The binder covered a largely helical surface of the arsenic metallochaperone ArsD family protein from Romboutsia, where hydrophobic side chains from a central helix and the C-terminal region lay among charged and polar groups. All statements about binding here rest on the evaluation of predicted structures, so both structures and outcomes were computed rather than measured.

The target sequence was: MKKMKIFESAECTVEQTPGAKKDLELMRVHIILSTLRSNGIDVERYNIVYDKSPFIENKKVYMILEDDGIESLPIIVIDDEVVMVGRYPSRGEFAKLLGISKNILINKQNNGILRYLDM

The starting minibinder, 80 residues long, was: MDKEELSKRFEEIKEDLSERAKKSGLKANHYIEFRADQSELAGIMLRHFDKLMEVESAENLVNLFRNLFKTELKSLIKKQ

Co-folded model of the target and the binder:
């Protein structure tokens, strides 16, 4: 099974008013990750403020951060390969990157909030 | 339910799940991250309260928040 790792910043601890686009992106990610966990697919998340060791130990991630700075986060890694830099995957991209059916990521509960997030 | 009441419901859930995390022996860095994740989502939902109420009930948001972090806690305990 492919192992996804997401290397993230803690921008909300530095900025007082995070952007609305970032808020919707993060809300989508929380919902998608919960759905994946419920299906036995767990995604590792590392926050640069709280989990510094993974950022140093992954040489590809470390080099991206050295070259491009914290604005390169989030960095998405699957089986030690960087697959996305600077943004979170969409629902369809999560499915494609993980090699799973998009139907696994359809949540029929809370359809209203999902419509808000996808628009 | 208004925004202040929703915020209070989120705080009650955060404290309940944080107590469960402590009793389960969650390591300190995972505990801190778990709290931060809860605060992050709660903040986002409250910032977007007016828009979310147009498409969702407050009780469904409370249930989504609770179930999302119950699932996350189970995952963290299993990995540790």
């Amino acid at each position: 099974m492919k192992k996804m790792k997401i290397f993230e910043s803690a921008e909300c601890t530095v900025e007082q008013t995070p952007g609305a686009k970032k808020d919707l992106e993060l809300m989508r990610v929380h919902i998608i990750l919960s759905t994946l966990r419920s299906n036995g697919i767990d995604v590792e998340r590392y926050n640069i403020v709280y989990d510094k060791s993974p950022f140093i130990e992954n040489k590809k991630v470390y080099m991206i951060l050295e070259d491009d700075g914290i604005e390169s986060l989030p960095i998405i890694v699957i089986d030690d390969e960087v697959v996305m830099v600077g943004r979170y995957p969409s629902r369809g991209e999560f499915a494609k990157l993980l090699g799973i059916s998009k139907n696994i990521l359809i949540n029929k509960q809370n359809n209203g909030i999902l419509r808000y997030l996808d628009m | 339910m208004d925004k202040e009441e929703l915020s209070k419901r989120f705080e009650e859930i955060k404290e309940d799940l944080s107590e469960r995390a402590k009793k389960s022996g969650l390591k300190a860095n995972h505990y801190i991250e778990f709290r931060a994740d809860q605060s992050e989502l709660a903040g986002i939902m409250l910032r977007h309260f007016d828009k979310l109420m147009e498409v969702e009930s407050a009780e469904n948001l409370v249930n989504l928040f609770r179930n999302l972090f119950k699932t996350e806690l189970k995952s963290l305990i299993k990995k540790q």

The binder engaged the target through its second and third helices. From the second, Leu41, Ile44 and Leu52 gathered around target Met27, while Arg47 and His48 made polar contacts with target Asp23. The third ran past target Ile31, Ser34 and Arg37. Each design was made from, and compared with, the best sequence so far, termed the baseline.

The first design placed tyrosine in place of Glu56, glutamate in place of Thr71 and tyrosine in place of Lys79. Predicted binding was reduced. Tyr56, in a binder loop, gained a hydrogen bond to the backbone of target Gln109, but Glu71 no longer rested against target Arg37, and Tyr79 gave up salt bridges to target Asp42 and Glu44. These third-helix losses may have outweighed the gain.

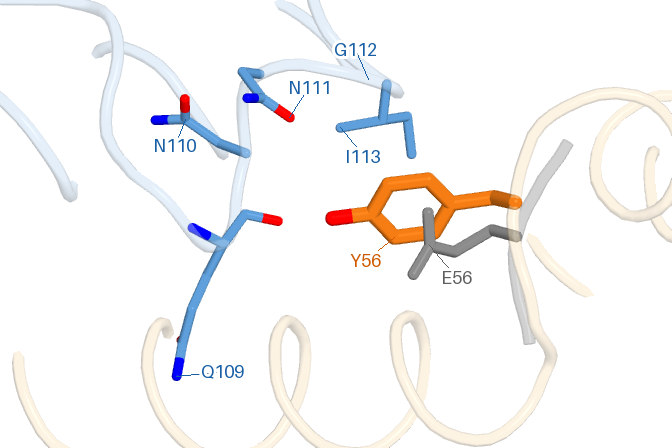
Tyrosine (orange) in place of Glu56 (gray), with target Gln109, Gly112 and Ile113 in blue. In every panel, a dashed line is a polar contact in that particular model; the text follows the consensus of the predictions, so the two can differ.

With phenylalanine in place of Met45 and asparagine in place of Leu52, computed binding went down sharply. The binder could not be placed reliably. Leu52 had lain against target Met27, Ile113 and Tyr116, a hydrophobic cluster that would probably compensate a polar amide poorly for its lost water.

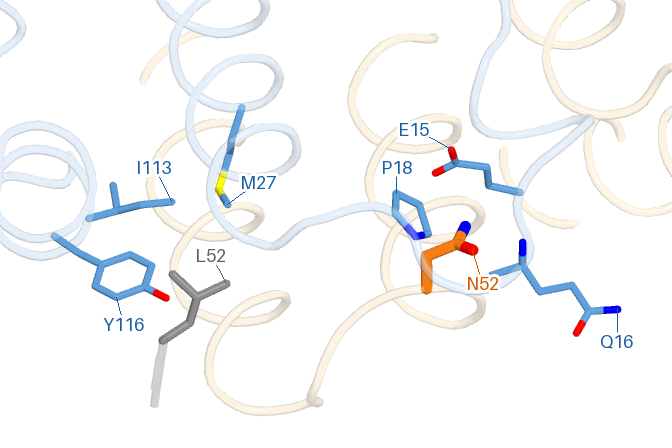
Asparagine in place of Leu52, overlaid on the baseline pose near target Met27, Ile113 and Tyr116.

Glutamine in place of Glu40, phenylalanine in place of Ile44 and tryptophan in place of His48 had a strongly negative predicted effect. Phe44 kept the isoleucine's partners, but Gln40 only grazed target His30. Trp48 leaned on target Leu24 and lacked the histidine's hydrogen bonds to target Asp23 and Tyr116, suggesting that added bulk was a poor substitute for polar pairing.

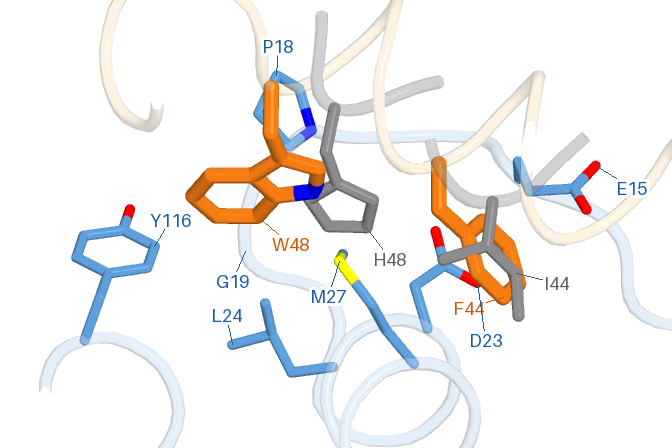
Tryptophan in place of His48 and phenylalanine in place of Ile44, with target Asp23, Leu24, Met27 and Tyr116.

Proline in place of Ile44, arginine in place of Glu56 and glutamate in place of Leu64 were predicted to impair binding severely. No dependable complex emerged. Proline may have disrupted the second helix, while glutamate brought charge to a position that had touched target Ile31 and Ile113.

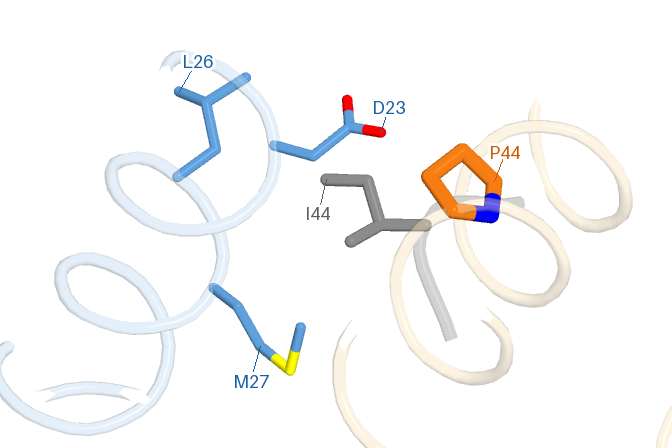
Proline in place of Ile44, overlaid on the baseline pose beside target Asp23, Leu26 and Met27.

The modelled interface deteriorated greatly with glycine in place of Ala36 and glutamine in place of Glu40. The binder's position became uncertain. Ala36 had contacted target Tyr50, and Glu40 had hydrogen-bonded to target His30. Glycine removes the methyl group and tends to loosen helices, either of which could have contributed.

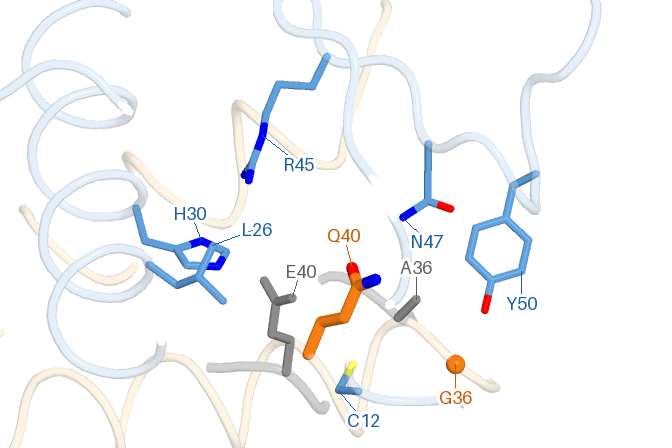
Glutamine in place of Glu40 and glycine in place of Ala36, overlaid on the baseline pose near target His30 and Tyr50.

The next design carried lysine in place of Ala36, asparagine in place of Ile44 and isoleucine in place of Arg47. Predicted binding was much reduced. Lys36 made no lasting contact, Asn44 lost the packing against target Leu26 and Met27, and Ile47 could not form the salt bridge to target Asp23. Binder His48 also lost its hydrogen bond to that aspartate.

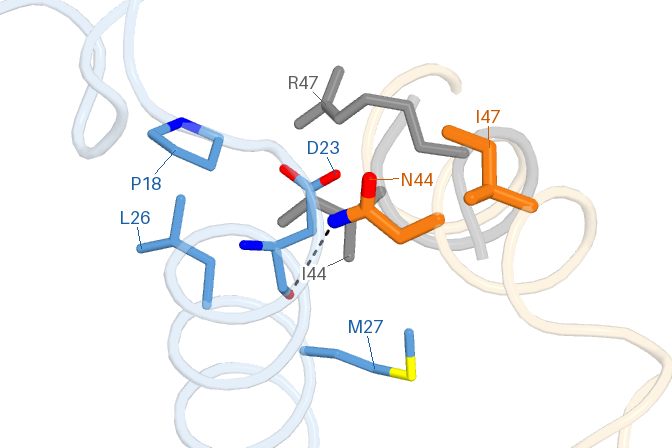
Asparagine in place of Ile44 and isoleucine in place of Arg47, with target Asp23, Leu26 and Met27.

With glutamate in place of Leu41, tyrosine in place of Leu68 and arginine in place of Lys79, computed binding went down steeply. The prediction settled on no trustworthy arrangement. The two leucines had covered target Met27, His30, Ile31 and Ser34, a stretch that may have accommodated a charge or a larger ring poorly.

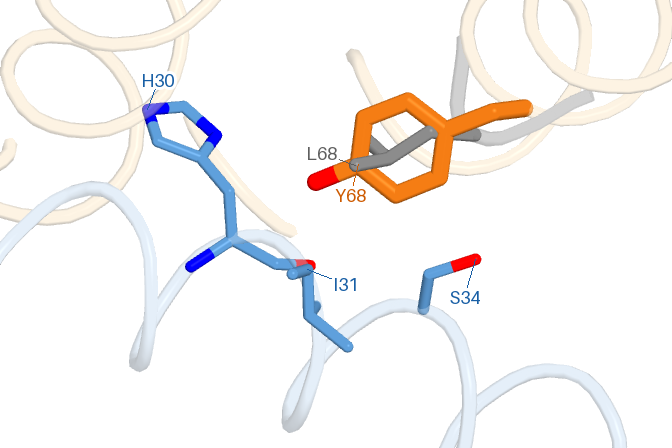
Tyrosine in place of Leu68, overlaid on the baseline pose by target His30, Ile31 and Ser34.

Histidine in place of Leu52, arginine in place of Glu56 and threonine in place of Glu72 made the modelled interface deteriorate markedly. The binder shifted, and His52 met target Ala20 instead of the leucine's hydrophobic cluster. Thr72 lost the salt bridge to target Arg37, and a new one from binder Asp37 apparently did not compensate.

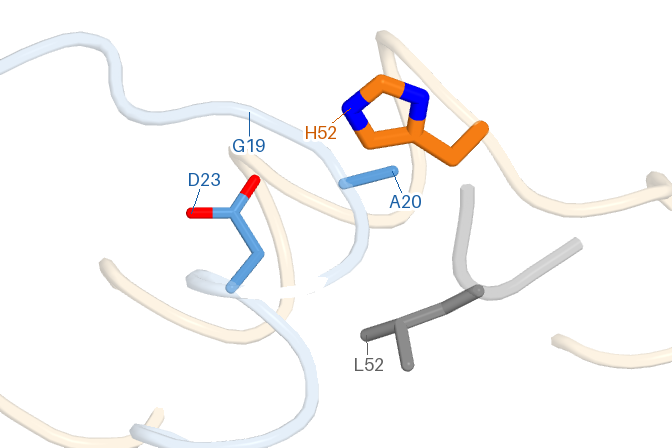
Histidine in place of Leu52 near target Gly19, Ala20 and Asp23, with the baseline binder overlaid on the new pose.

For leucine in place of Ile44 and alanine in place of Leu52, the predicted effect was strongly negative. No binding mode could be assigned with confidence. Both swaps preserved hydrophobic character, so the size and shape of the side chains around target Met27 probably mattered too.

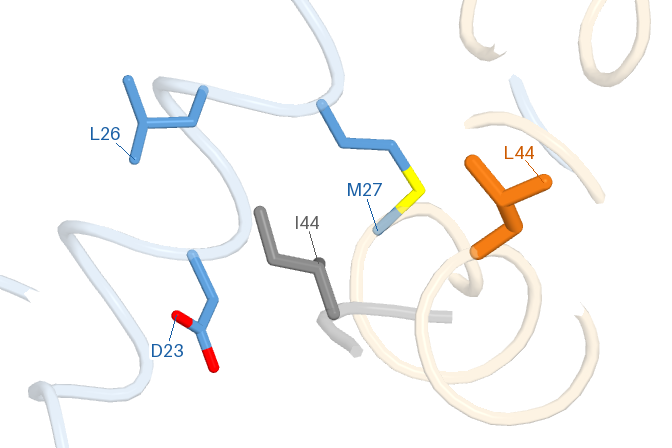
Leucine in place of Ile44, overlaid on the baseline pose with target Asp23, Leu26 and Met27.

Aspartate in place of Glu56 and leucine in place of Phe69 were predicted to impair binding greatly. The complex was no longer modelled reliably. Both original residues had only brushed the target, so their contacts did not explain the result.

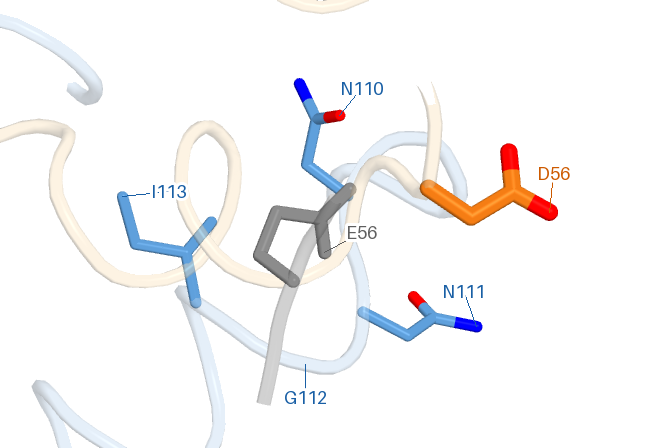
Aspartate in place of Glu56, overlaid on the baseline pose near target Asn110, Gly112 and Ile113.

With glutamine in place of Ile32 and serine in place of Asn67, predicted binding was improved. Gln32 still lay against target Tyr50, and Ser67, like the asparagine, had no consistent partner. Elsewhere, binder Asn29 gained a hydrogen bond to the backbone of target Tyr50, and binder Glu33 no longer sat near the like charge of target Asp51. These adjustments may have outweighed losses such as the hydrogen bond from Glu40 to target His30. Both swaps entered the baseline.

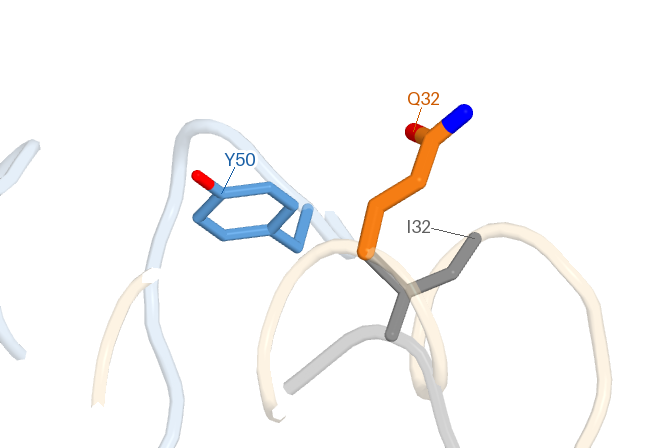
Glutamine in place of Ile32, beside target Tyr50.

Arginine in place of Glu33, lysine in place of Ile44 and alanine in place of Glu72 sent computed binding sharply down. Arg33 formed salt bridges with target Glu8 and Asp51 but approached the positive target Arg45. Lys44 reached target Glu11 while still lying across target Leu26 and Met27. Repulsion, and charge beside a hydrophobic patch, may have cost more than the new ion pairs supplied.

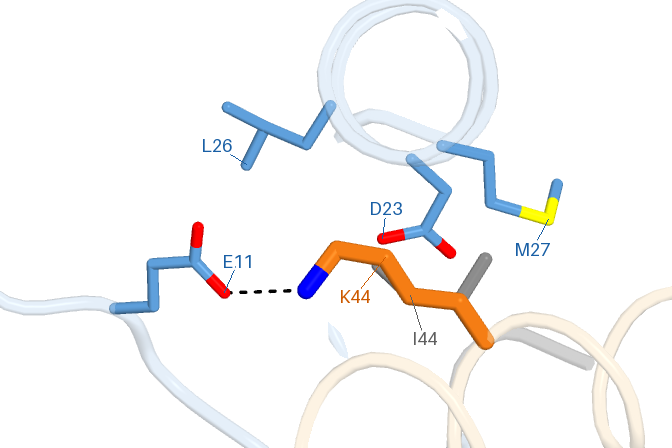
Lysine in place of Ile44, with target Glu11, Asp23, Leu26 and Met27.

A design with tyrosine in place of Leu52, histidine in place of Glu72 and threonine in place of Lys79 had reduced predicted binding. Tyr52 retained the leucine's partners and His72 met target Arg37, but the short Thr79 lost contact with target Tyr46 and the backbone of target Arg45. Binder Glu33 also returned to the vicinity of target Asp51, possibly renewing their repulsion.

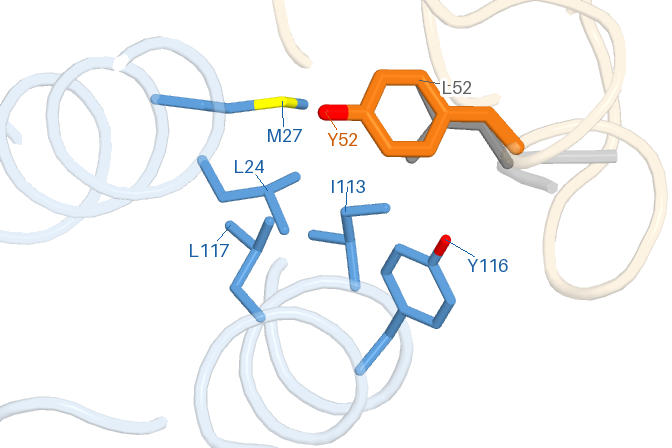
Tyrosine in place of Leu52, among target Met27, Ile113 and Tyr116.

With asparagine in place of Asp37, valine in place of Leu68 and tyrosine in place of Ser75, the modelled interface improved. Asn37 settled against target His30, and Val68 touched target Ser34 rather than His30 and Ile31. Where serine had hydrogen-bonded to target Arg37, Tyr75 lay against both Arg37 and Glu44 of the target, its ring plausibly suiting their aliphatic stems. Binder Glu40 regained its hydrogen bond, and binder Asn63 and Leu64 engaged target Gln109. All three swaps were carried forward.

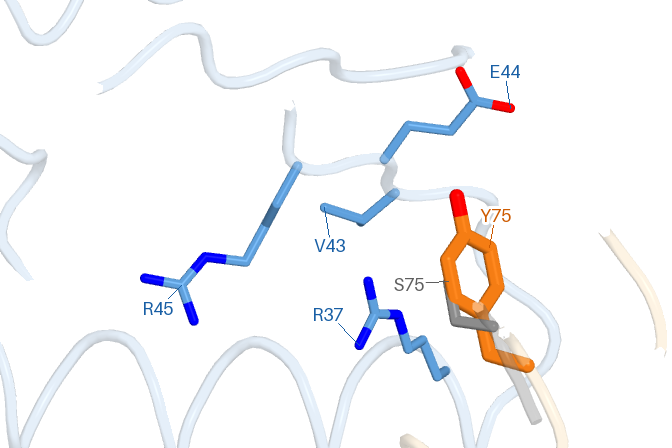
Tyrosine in place of Ser75, with target Arg37 and Glu44.

Aspartate in place of Asn37, glutamine in place of Glu40 and glutamine in place of Lys74 left predicted binding essentially unchanged. Binder positions 37 and 40 kept their contacts with target His30, and position 74 remained unengaged. Either an acid or an amide thus seemed acceptable beside that histidine in this background, hinting that the preceding gain did not depend on Asn37 alone.

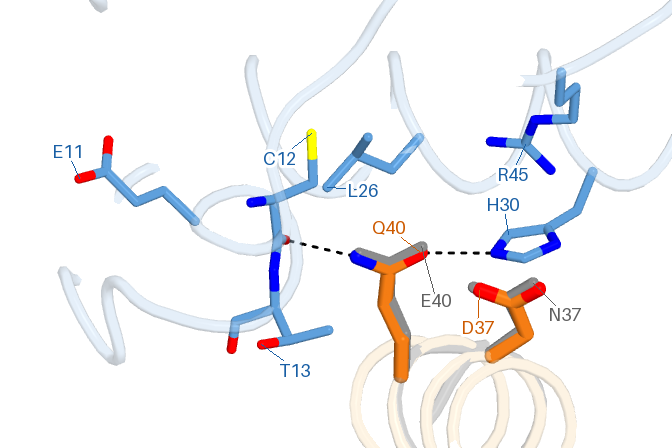
Glutamine in place of Glu40 and aspartate in place of Asn37, around target His30.

The predicted effect of asparagine in place of Ile44, tyrosine in place of Leu52 and tyrosine in place of Ser67 was negative. Tyr52 additionally reached target Leu24, and Tyr67 hydrogen-bonded to target Ser38. Asn44 bonded to the backbone of target Asp23 but left target Leu26, suggesting that the added contacts could not replace a close hydrophobic fit.

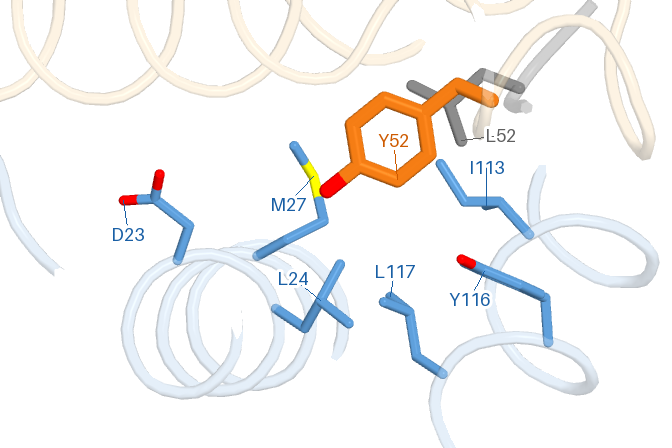
Tyrosine in place of Leu52, with target Leu24, Met27, Ile113 and Tyr116.

With histidine in place of Asn29 and arginine in place of the binder's His30, computed binding stayed about level. His29 exchanged a hydrogen bond to the backbone of target Tyr50 for packing against target Asp51, perhaps an even trade, while Arg30 scarcely reached the target.

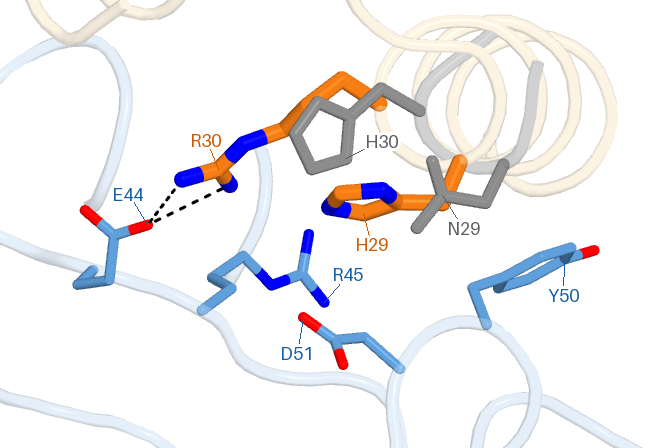
Histidine in place of Asn29 and arginine in place of binder His30, near target Glu44, Arg45, Tyr50 and Asp51.

Aspartate in place of Glu40, histidine in place of Leu41 and phenylalanine in place of Arg47 were predicted to impair binding. The shorter Asp40 lost its hydrogen bond to target His30, although His41 supplied another. Phe47 rested on target Pro18 and Gly19, and target Asp23 lost both its salt bridge and its hydrogen bond from binder His48, a likely source of the penalty.

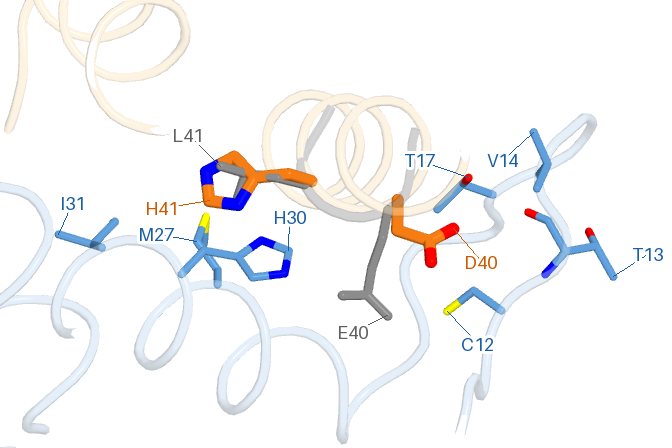
Histidine in place of Leu41 and aspartate in place of Glu40, with target Met27, His30 and Ile31.

With tryptophan in place of Ile44, lysine in place of Val68 and glutamate in place of Tyr75, the modelled interface deteriorated severely. The binder's placement was unresolved. Tryptophan may have crowded target Leu26 and Met27, while the other swaps put charges at packing positions, including an acid near target Glu44.

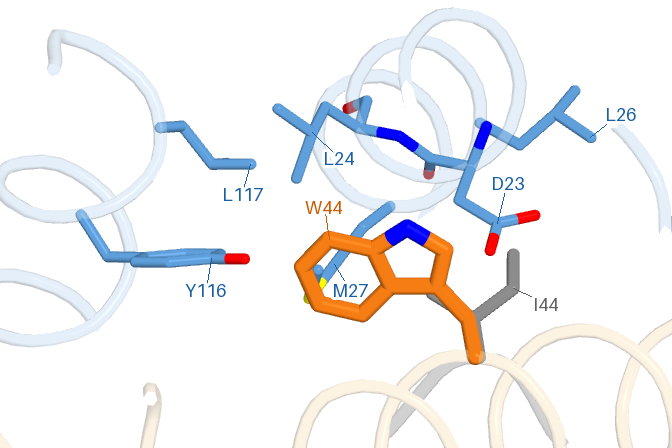
Tryptophan in place of Ile44, overlaid on the baseline pose beside target Asp23, Leu26 and Met27.

The best design overall carried Gln32, Asn37, Ser67, Val68 and Tyr75. Its predicted binding was greatly improved over the start, and its interface was modelled with confidence.

Its sequence was: MDKEELSKRFEEIKEDLSERAKKSGLKANHYQEFRANQSELAGIMLRHFDKLMEVESAENLVNLFRSVFKTELKYLIKKQ

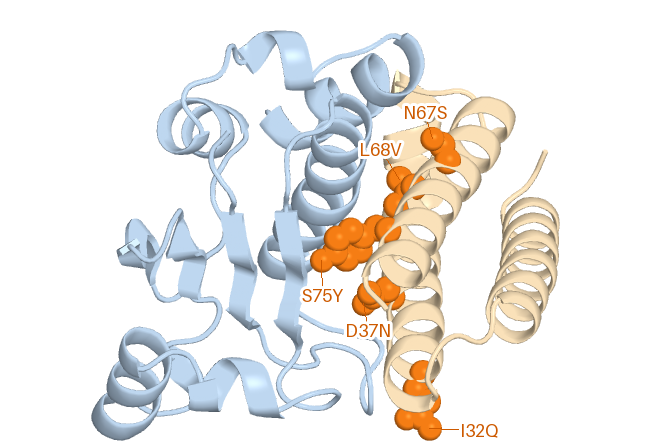
The final complex, with the target in pale blue, the binder in pale orange and side chains differing from the start as orange spheres.

Taken together, the predictions favored a binder with medium-sized aliphatic side chains, Leu41, Ile44 and Leu52, around target Met27, supported by Leu64 against target Ile31 and Ile113. Beside this core, they favored Arg47 and His48 as polar partners for target Asp23, and glutamate or glutamine at position 40 to reach target His30. At the edges, the preferred combination placed Gln32 against target Tyr50, a compact Val68 against target Ser34 and an aromatic Tyr75 across target Arg37 and Glu44. Because swaps always came in groups, these individual preferences remained inferences. The predictions argued against charge, polarity or large size changes in the core, against proline or glycine in the second helix, and against depriving target Asp23 of its partners, even when new contacts appeared elsewhere.